An arginine juts from a helix of the target, an anti-sigma factor antagonist from Alphaproteobacteria, and places a positive charge beside an oily patch of methionine and leucine. An 86-residue minibinder covers this site with its second and third helices. Nothing here has been assayed: every structure and every change in binding is a model's prediction.

Target sequence: MEYSLIDENDVKRVAFYGNIKASSRQKILEISKAMATSDKKEWVLDVHEFDYIDSSGLGMLIELHEEASSKGITLTITGAKPMVRRMFDLSKFDRLFKIVE

Starting binder: SNLREEAVKEFFKRLPEVLEAKKGKPEEEIRDALVFTALAVVQDILGEALEEGKITSEEMEEKFNRLMDELEPIIDKAVEKFVANQ

Folding the sequences together gives this model.
Amino acid sequence: MEYSLIDENDVKRVAFYGNIKASSRQKILEISKAMATSDKKEWVLDVHEFDYIDSSGLGMLIELHEEASSKGITLTITGAKPMVRRMFDLSKFDRLFKIVE
Amino acid sequence: SNLREEAVKEFFKRLPEVLEAKKGKPEEEIRDALVFTALAVVQDILGEALEEGKITSEEMEEKFNRLMDELEPIIDKAVEKFVANQ
């Protein structure tokens, strides 16, 4: 998995390229550190390239939520394909993230 | 087929430990833990199959939905039994 951090008006967008999985941990830590130093309070996680997500991936997104929450950052997930959206729904991710589209 | 049998076996293998960790918790919390366990099992099995080329990304959605649908009544029964025995 690769990612980009994109400034869009008052929002920071994380564009994911490819599937998040256990090997993505270092890049997730980089994003978490960027949240710790950011002055933006709204971040969007664009997951439109996720074909699936495994338990490690779900856990890493929860870790991002914990970091965002500690800094008063609101995380929105966008672009989830139907199966990935169902995975989020089954995991009750709507309790942690705003999920759109 | 073999993916379904593998998912059911792995779910039942994990079930006692997950339930013990949720002893005394509200029914909703117990159910959420079992749904998450089932999801983790199914995702890991299908994710490996996808990376090994045994299934395509187009097949993932149908196989995922089918496996979760198979586990859902098993989850419901496990929650019912566990809550009744608390």

Each design makes one swap in the incumbent, the best binder so far. To read a result, compare the old side chain's contacts with the new one's, then check what happens to its neighbours.

The thing to know about p.Ser57Lys is that it greatly strengthens the predicted interaction with the target. Ser57, on the binder's third helix, only grazes the target's loop residue Asp51. Lysine is longer and positively charged, so it can both lie against that aspartate and form a salt bridge with it, which probably explains the gain. This design becomes the incumbent.

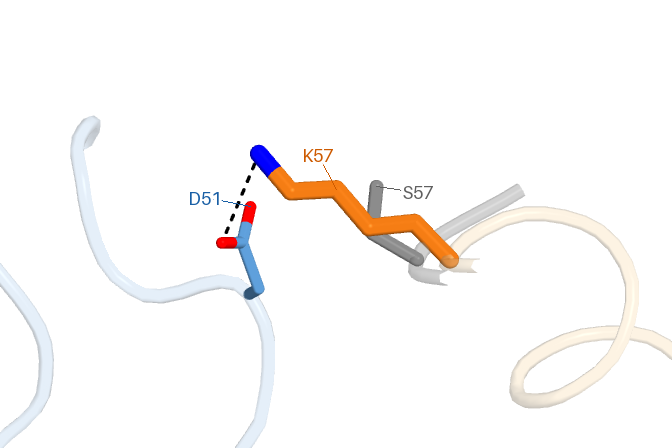
The p.Ser57Lys swap beside target Asp51, with the old side chain in gray, the new one in orange and target residues in blue. In every panel, a dashed line is a polar contact in that particular model; the text follows the consensus of the predictions, so the two can differ.

With p.Phe36Tyr, the modelled association of this binder with the target seems to hold. The ring, on the binder's second helix, gains a hydroxyl and exchanges contact with target Leu58 for contact with target Ser91. The trade appears to be even, and the incumbent keeps Phe36.

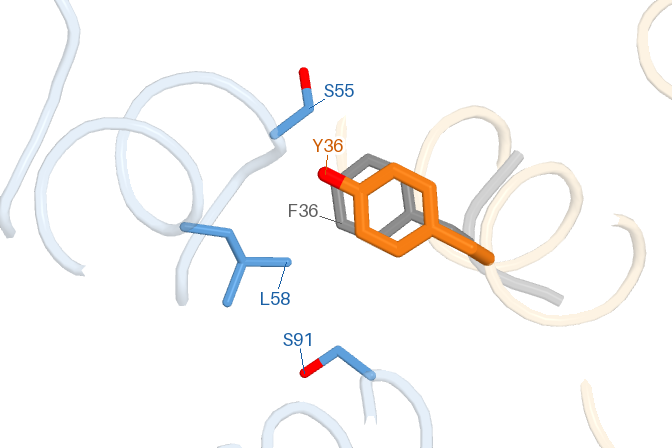
The p.Phe36Tyr swap with target Ser55, Leu58 and Ser91.

The swap p.Asn65Asp is predicted, relative to the incumbent, to be highly detrimental to binding. On the third helix, a hydrogen bond to target Arg86 becomes a salt bridge, but the binder's Asp69 and Glu72 both lose their own bridges to that arginine. A third acid may overcrowd the negative charge around a single partner. Asn65 stays.

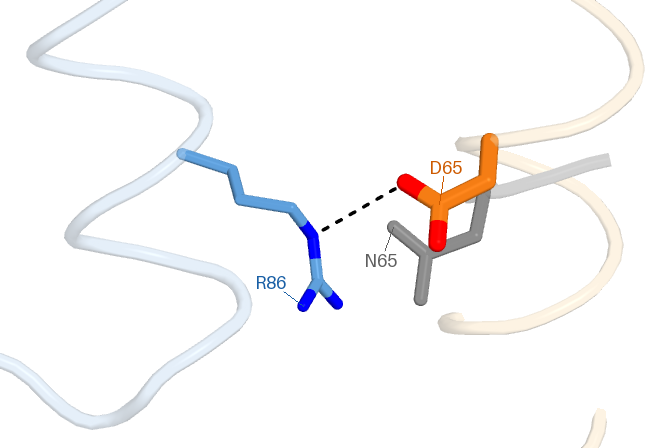
The p.Asn65Asp swap beside target Arg86.

What matters about p.Glu28Lys is that it weakens the computed interaction. Glu28, on the binder's second helix, forms a salt bridge with target Arg95, whereas lysine brings a positive charge close to that arginine. Repulsion is the likely cost, and the swap is dropped.

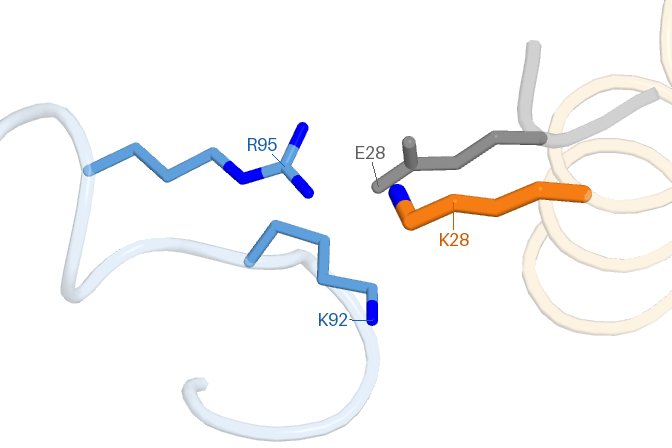
The p.Glu28Lys swap with target Lys92 and Arg95.

With p.Glu51Phe, the predicted association deteriorates sharply. The binder's Glu51 does two jobs from the second helix, pairing with the charge of target Lys21 and hydrogen bonding to target Tyr52. Phenylalanine can do neither and finds no lasting contact in return, which plausibly accounts for the loss. The incumbent stands.

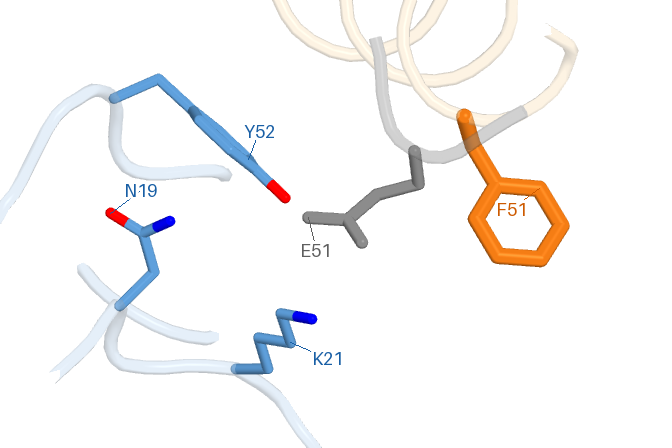
The p.Glu51Phe swap with target Asn19, Lys21 and Tyr52.

Relative to the incumbent, p.Asp69Ala is expected to be very damaging to binding. Asp69, on the binder's third helix, bridges to target Arg86, and alanine has neither the reach nor the charge for that. The variant cannot be placed reliably on the target, so its contacts are unknown, but the result suggests that this bridge is an anchor. Asp69 is retained.

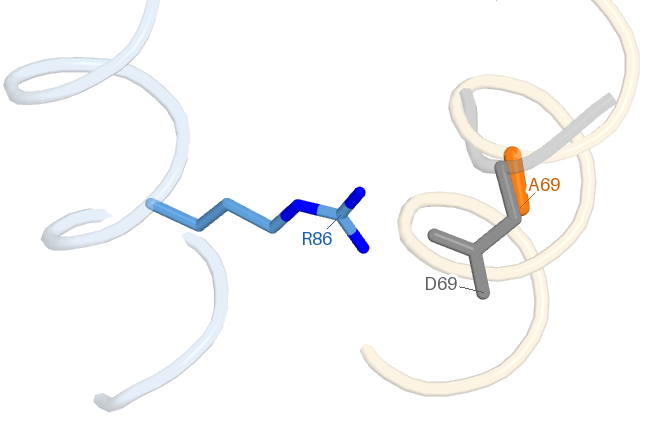
The p.Asp69Ala variant laid onto the incumbent's pose, beside target Arg86.

The point about p.Glu72Leu is that it strengthens the modelled interaction. This third-helix position gives up a salt bridge with target Arg86 and rests against target Leu90 instead. Among other shifts, binder Phe36 also reaches target Ile62. Since binder Asp69 already pairs with the arginine, a hydrophobic contact may be worth more here than another acid. Leu72 joins Lys57 in the incumbent.

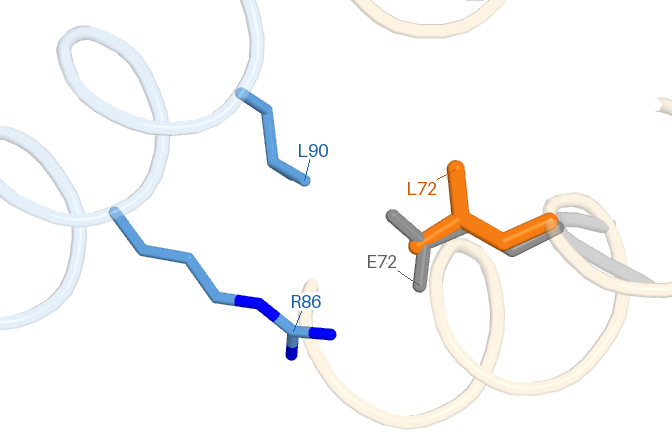
The p.Glu72Leu swap with target Arg86 and Leu90.

With p.Asn65Phe, the computed association seems to deteriorate. The ring touches target Pro82, Met83 and Arg86, but the hydrogen bond to that arginine goes, and so does the salt bridge from binder Asp69. Broader contact apparently does not repay the disturbed polar bonds, and the swap is set aside.

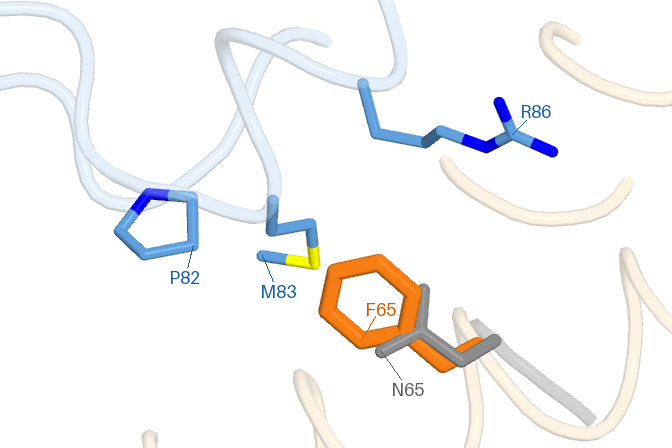
The p.Asn65Phe swap with target Pro82, Met83 and Arg86.

The swap p.Asp32Glu is predicted to be neutral for binding. Asp32, on the binder's second helix, lies against target Lys92 and bridges to both it and target Arg95. The longer glutamate still touches the lysine but bridges only to the arginine, while binder Glu28 loses both its bridges. The exact pairing seems negotiable as long as an acid faces this basic patch. The incumbent is unchanged.

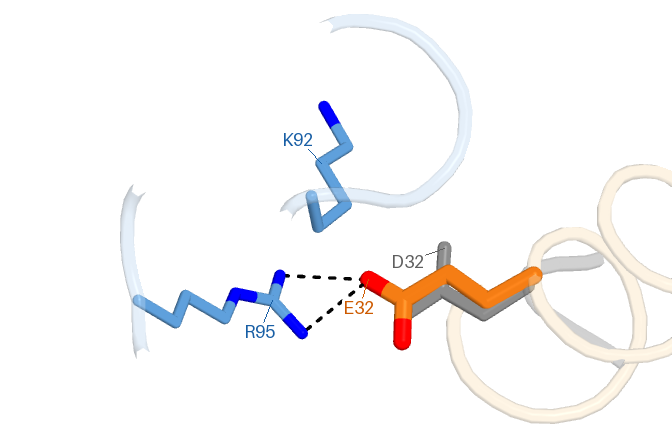
The p.Asp32Glu swap with target Lys92 and Arg95.

The thing to know about p.Asp44Leu is that it weakens the predicted interaction. Asp44, on the binder's second helix, sits near the like charge of target Asp54, yet it hydrogen bonds to both the backbone and side chain of target Ser55. Leucine removes the repulsion and the bonds together and makes no stable contact. The bonds appear to outweigh the repulsion, and Asp44 stays.

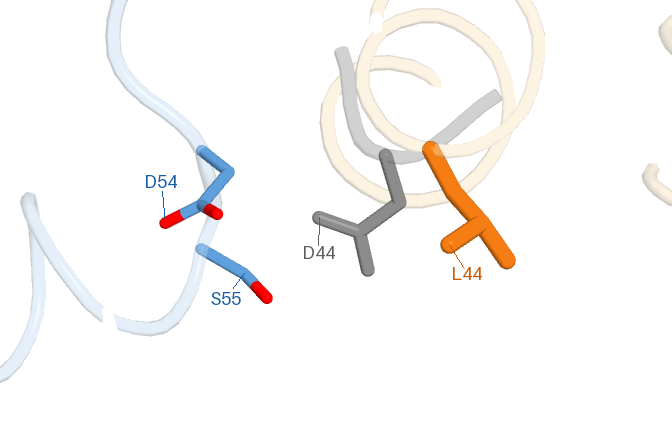
The p.Asp44Leu swap with target Asp54 and Ser55.

With p.Met60Ala, the modelled association seems to worsen. From the binder's third helix, Met60 nestles against target Tyr52 and Met83, while alanine only brushes the latter. The shorter side chain probably leaves hydrophobic surface uncovered. The incumbent keeps its methionine.

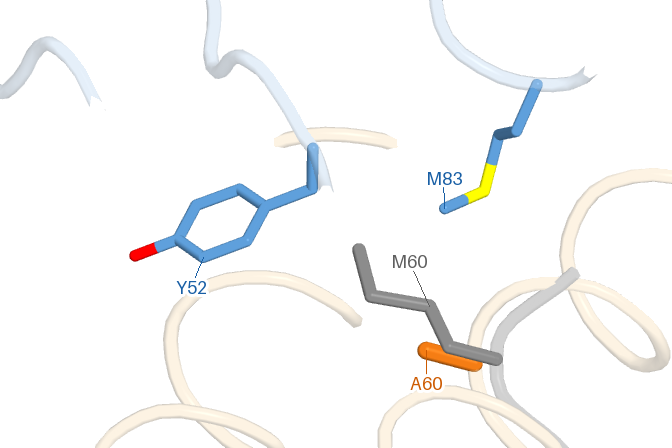
The p.Met60Ala swap with target Tyr52 and Met83.

Compared with the incumbent, p.Glu28Asp is expected to be neutral for binding. Binder Glu28 now bridges to target Lys92 and Arg95, and the shorter aspartate holds on to neither. These bridges therefore seem to contribute little, as is common for charge pairs exposed to water. The swap is not carried forward.

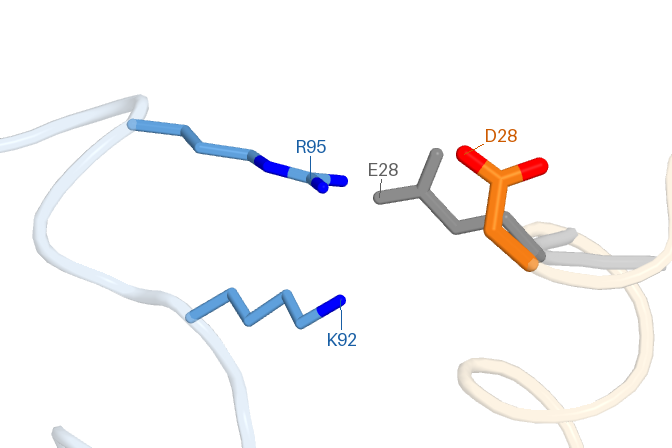
The p.Glu28Asp swap with target Lys92 and Arg95.

What matters about p.Gln43Trp is that it greatly weakens the computed interaction. Gln43, on the binder's second helix, touches target Met87. Tryptophan keeps that contact and adds target Tyr52, Ile53 and Met83, but binder Phe64 parts from target Met87 and binder Met68 from target Leu90. The bulky ring may wedge the third helix away from its patch. The incumbent stands.

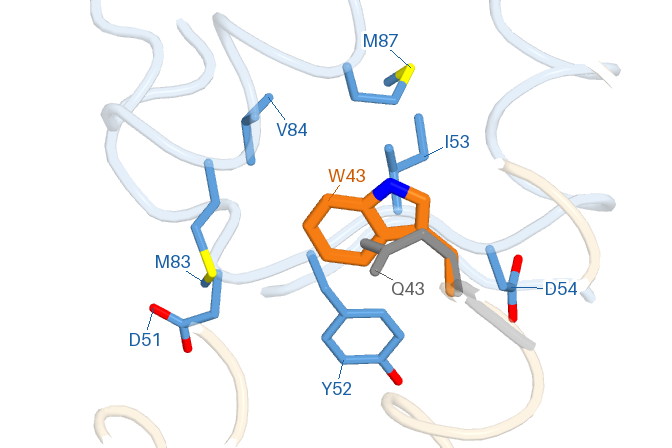
The p.Gln43Trp swap among target residues including Tyr52, Ile53, Met83 and Met87.

With p.Phe64Arg, the predicted association deteriorates severely. Phe64, on the binder's third helix, lies across target Met83, Arg86 and Met87. Arginine keeps only the first of these, and the binder shifts on the target. A positive charge is presumably a poor fit for an oily site bordered by another arginine. Phe64 is retained.

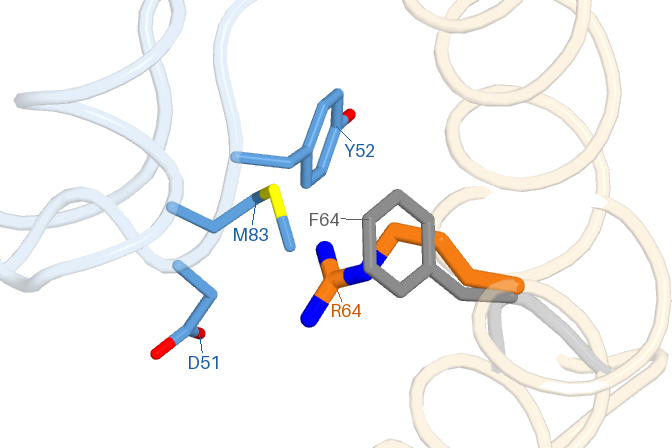
The p.Phe64Arg swap, with the old binder laid onto the new pose, near target Asp51, Tyr52 and Met83.

The swap p.Gln43Val is predicted, relative to the incumbent, to be beneficial for binding. Valine preserves the contact with target Met87 and adds one with target Asp54, while binder Leu39 moves from target Leu90 and Ser91 to target Leu58. Read alongside the tryptophan result, this suggests a tight space that suits a compact nonpolar side chain. The incumbent now carries Val43, Lys57 and Leu72.

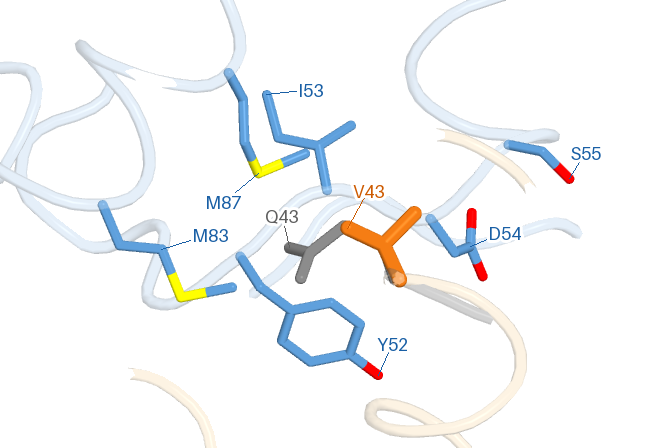
The p.Gln43Val swap among target residues including Ile53, Asp54 and Met87.

The point about p.Asn65Asp, made again in this incumbent, is that it leaves the modelled interaction about as it was. The hydrogen bond to target Arg86 again becomes a salt bridge, but this time binder Asp69 keeps its own. Having leucine at binder position 72 may relieve the crowding of acids, although position 43 has changed too. A swap's effect can depend on the sequence around it. Asn65 stays.

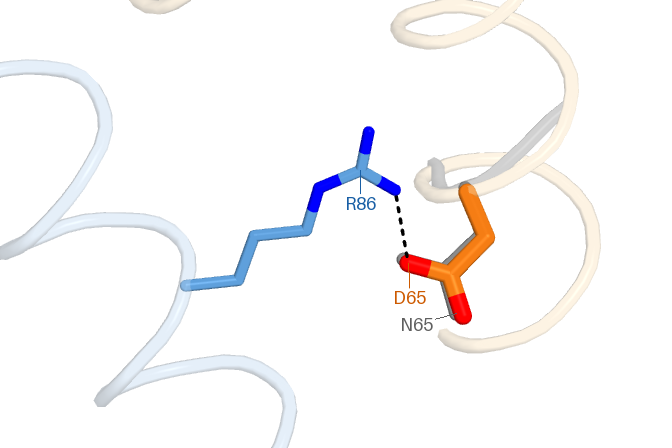
The p.Asn65Asp swap next to target Arg86.

With p.Leu39Asn, the computed association seems to deteriorate. Leu39, on the binder's second helix, rests against target Leu58 and Met87. Asparagine instead touches target Leu90 and hydrogen bonds to target Ser91 and the backbone of target Met87. Burying an amide means stripping away its water, and the new bonds probably cannot cover both that cost and the lost hydrophobic contact. The swap is dropped.

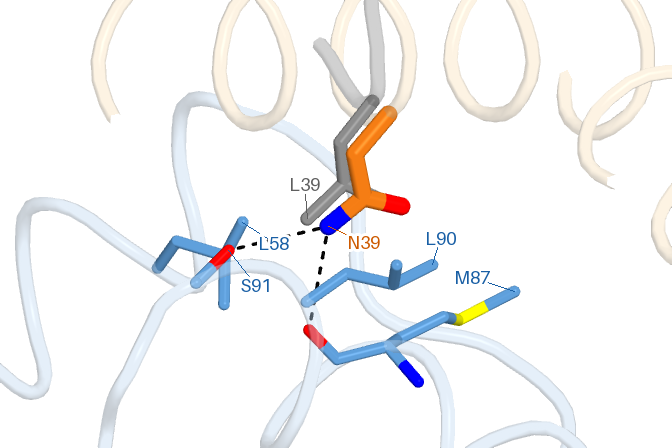
The p.Leu39Asn swap with target Leu58, Met87, Leu90 and Ser91.

Relative to the incumbent, p.Glu51Asp is expected to be neutral for binding. The shorter acid keeps both the salt bridge to target Lys21 and the hydrogen bond to target Tyr52, so the carboxylate seems to matter more than the length of its stalk. The binder retains Glu51.

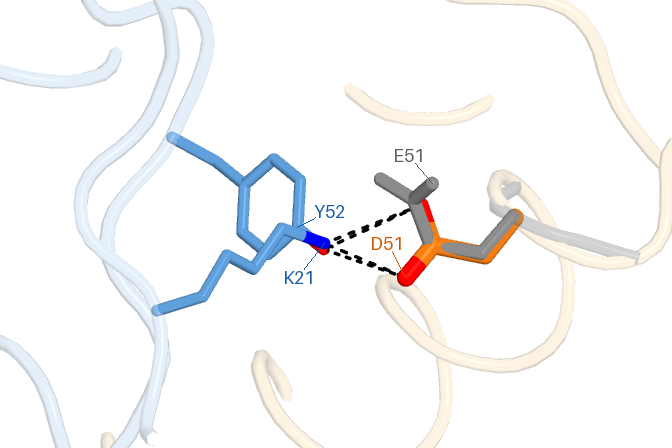
The binder's p.Glu51Asp swap with target Lys21 and Tyr52.

The thing to know about p.Glu28Tyr is that it leaves the predicted interaction essentially alone. Tyrosine gives up the bridges to target Lys92 and Arg95 and settles on no other partner. This agrees with the aspartate result and suggests that lysine's penalty here comes from adding positive charge. The incumbent is unchanged.

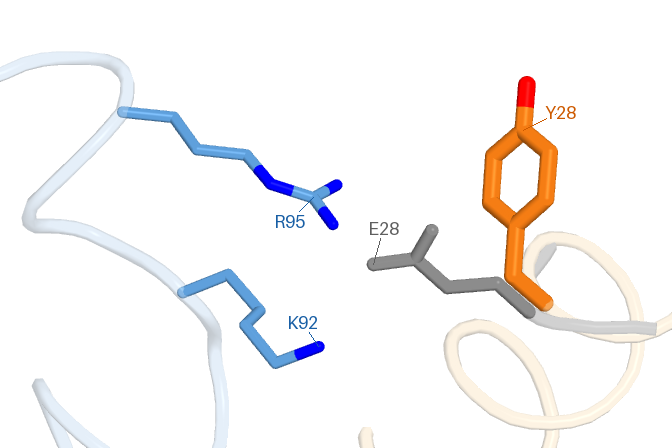
The p.Glu28Tyr swap with target Lys92 and Arg95.

The best design overall is p.Gln43Val + p.Ser57Lys + p.Glu72Leu. It is predicted to bind far better than the starting binder, and its interface is modelled with confidence.

Final binder: SNLREEAVKEFFKRLPEVLEAKKGKPEEEIRDALVFTALAVVVDILGEALEEGKITKEEMEEKFNRLMDELLPIIDKAVEKFVANQ

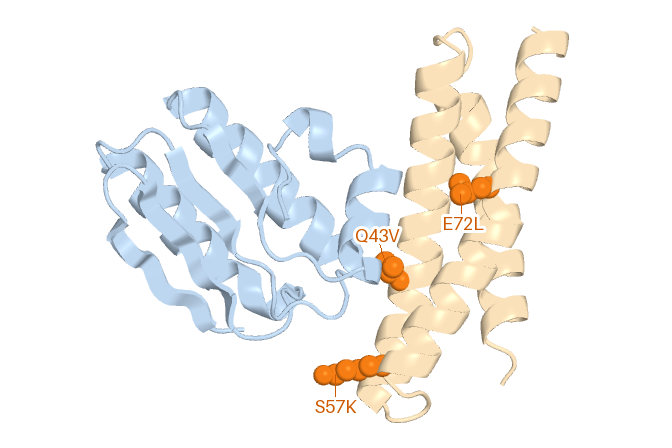
The whole final complex, with the target in pale blue, the binder in pale orange and the side chains that differ from the start as orange spheres.

Against this target, the predictions favor a hydrophobic centre with well-fitted side chains. The binder's Phe64 and Met60 cover the target's Met83, Met87 and Tyr52, its Leu39 meets the target's Leu58 and Met87, and its Leu72 reaches the target's Leu90. Binder position 43 does best with a compact valine. Avoid great bulk at 43, a positive charge at 64, a polar amide at 39 and a very short side chain at 60.

Around that centre, the predictions favor specific polar partners on the binder: lysine at 57 for target Asp51, either acid at 51 for target Lys21 and Tyr52, aspartate at 44 for target Ser55, and aspartate at 69 for target Arg86. Binder position 65 should leave that last bridge undisturbed, which argues against phenylalanine there or acids at 65, 69 and 72 together. The edge facing target Lys92 and Arg95 is more forgiving: either acid serves at binder position 32, and position 28 tolerates an acid or tyrosine but is best kept free of positive charge.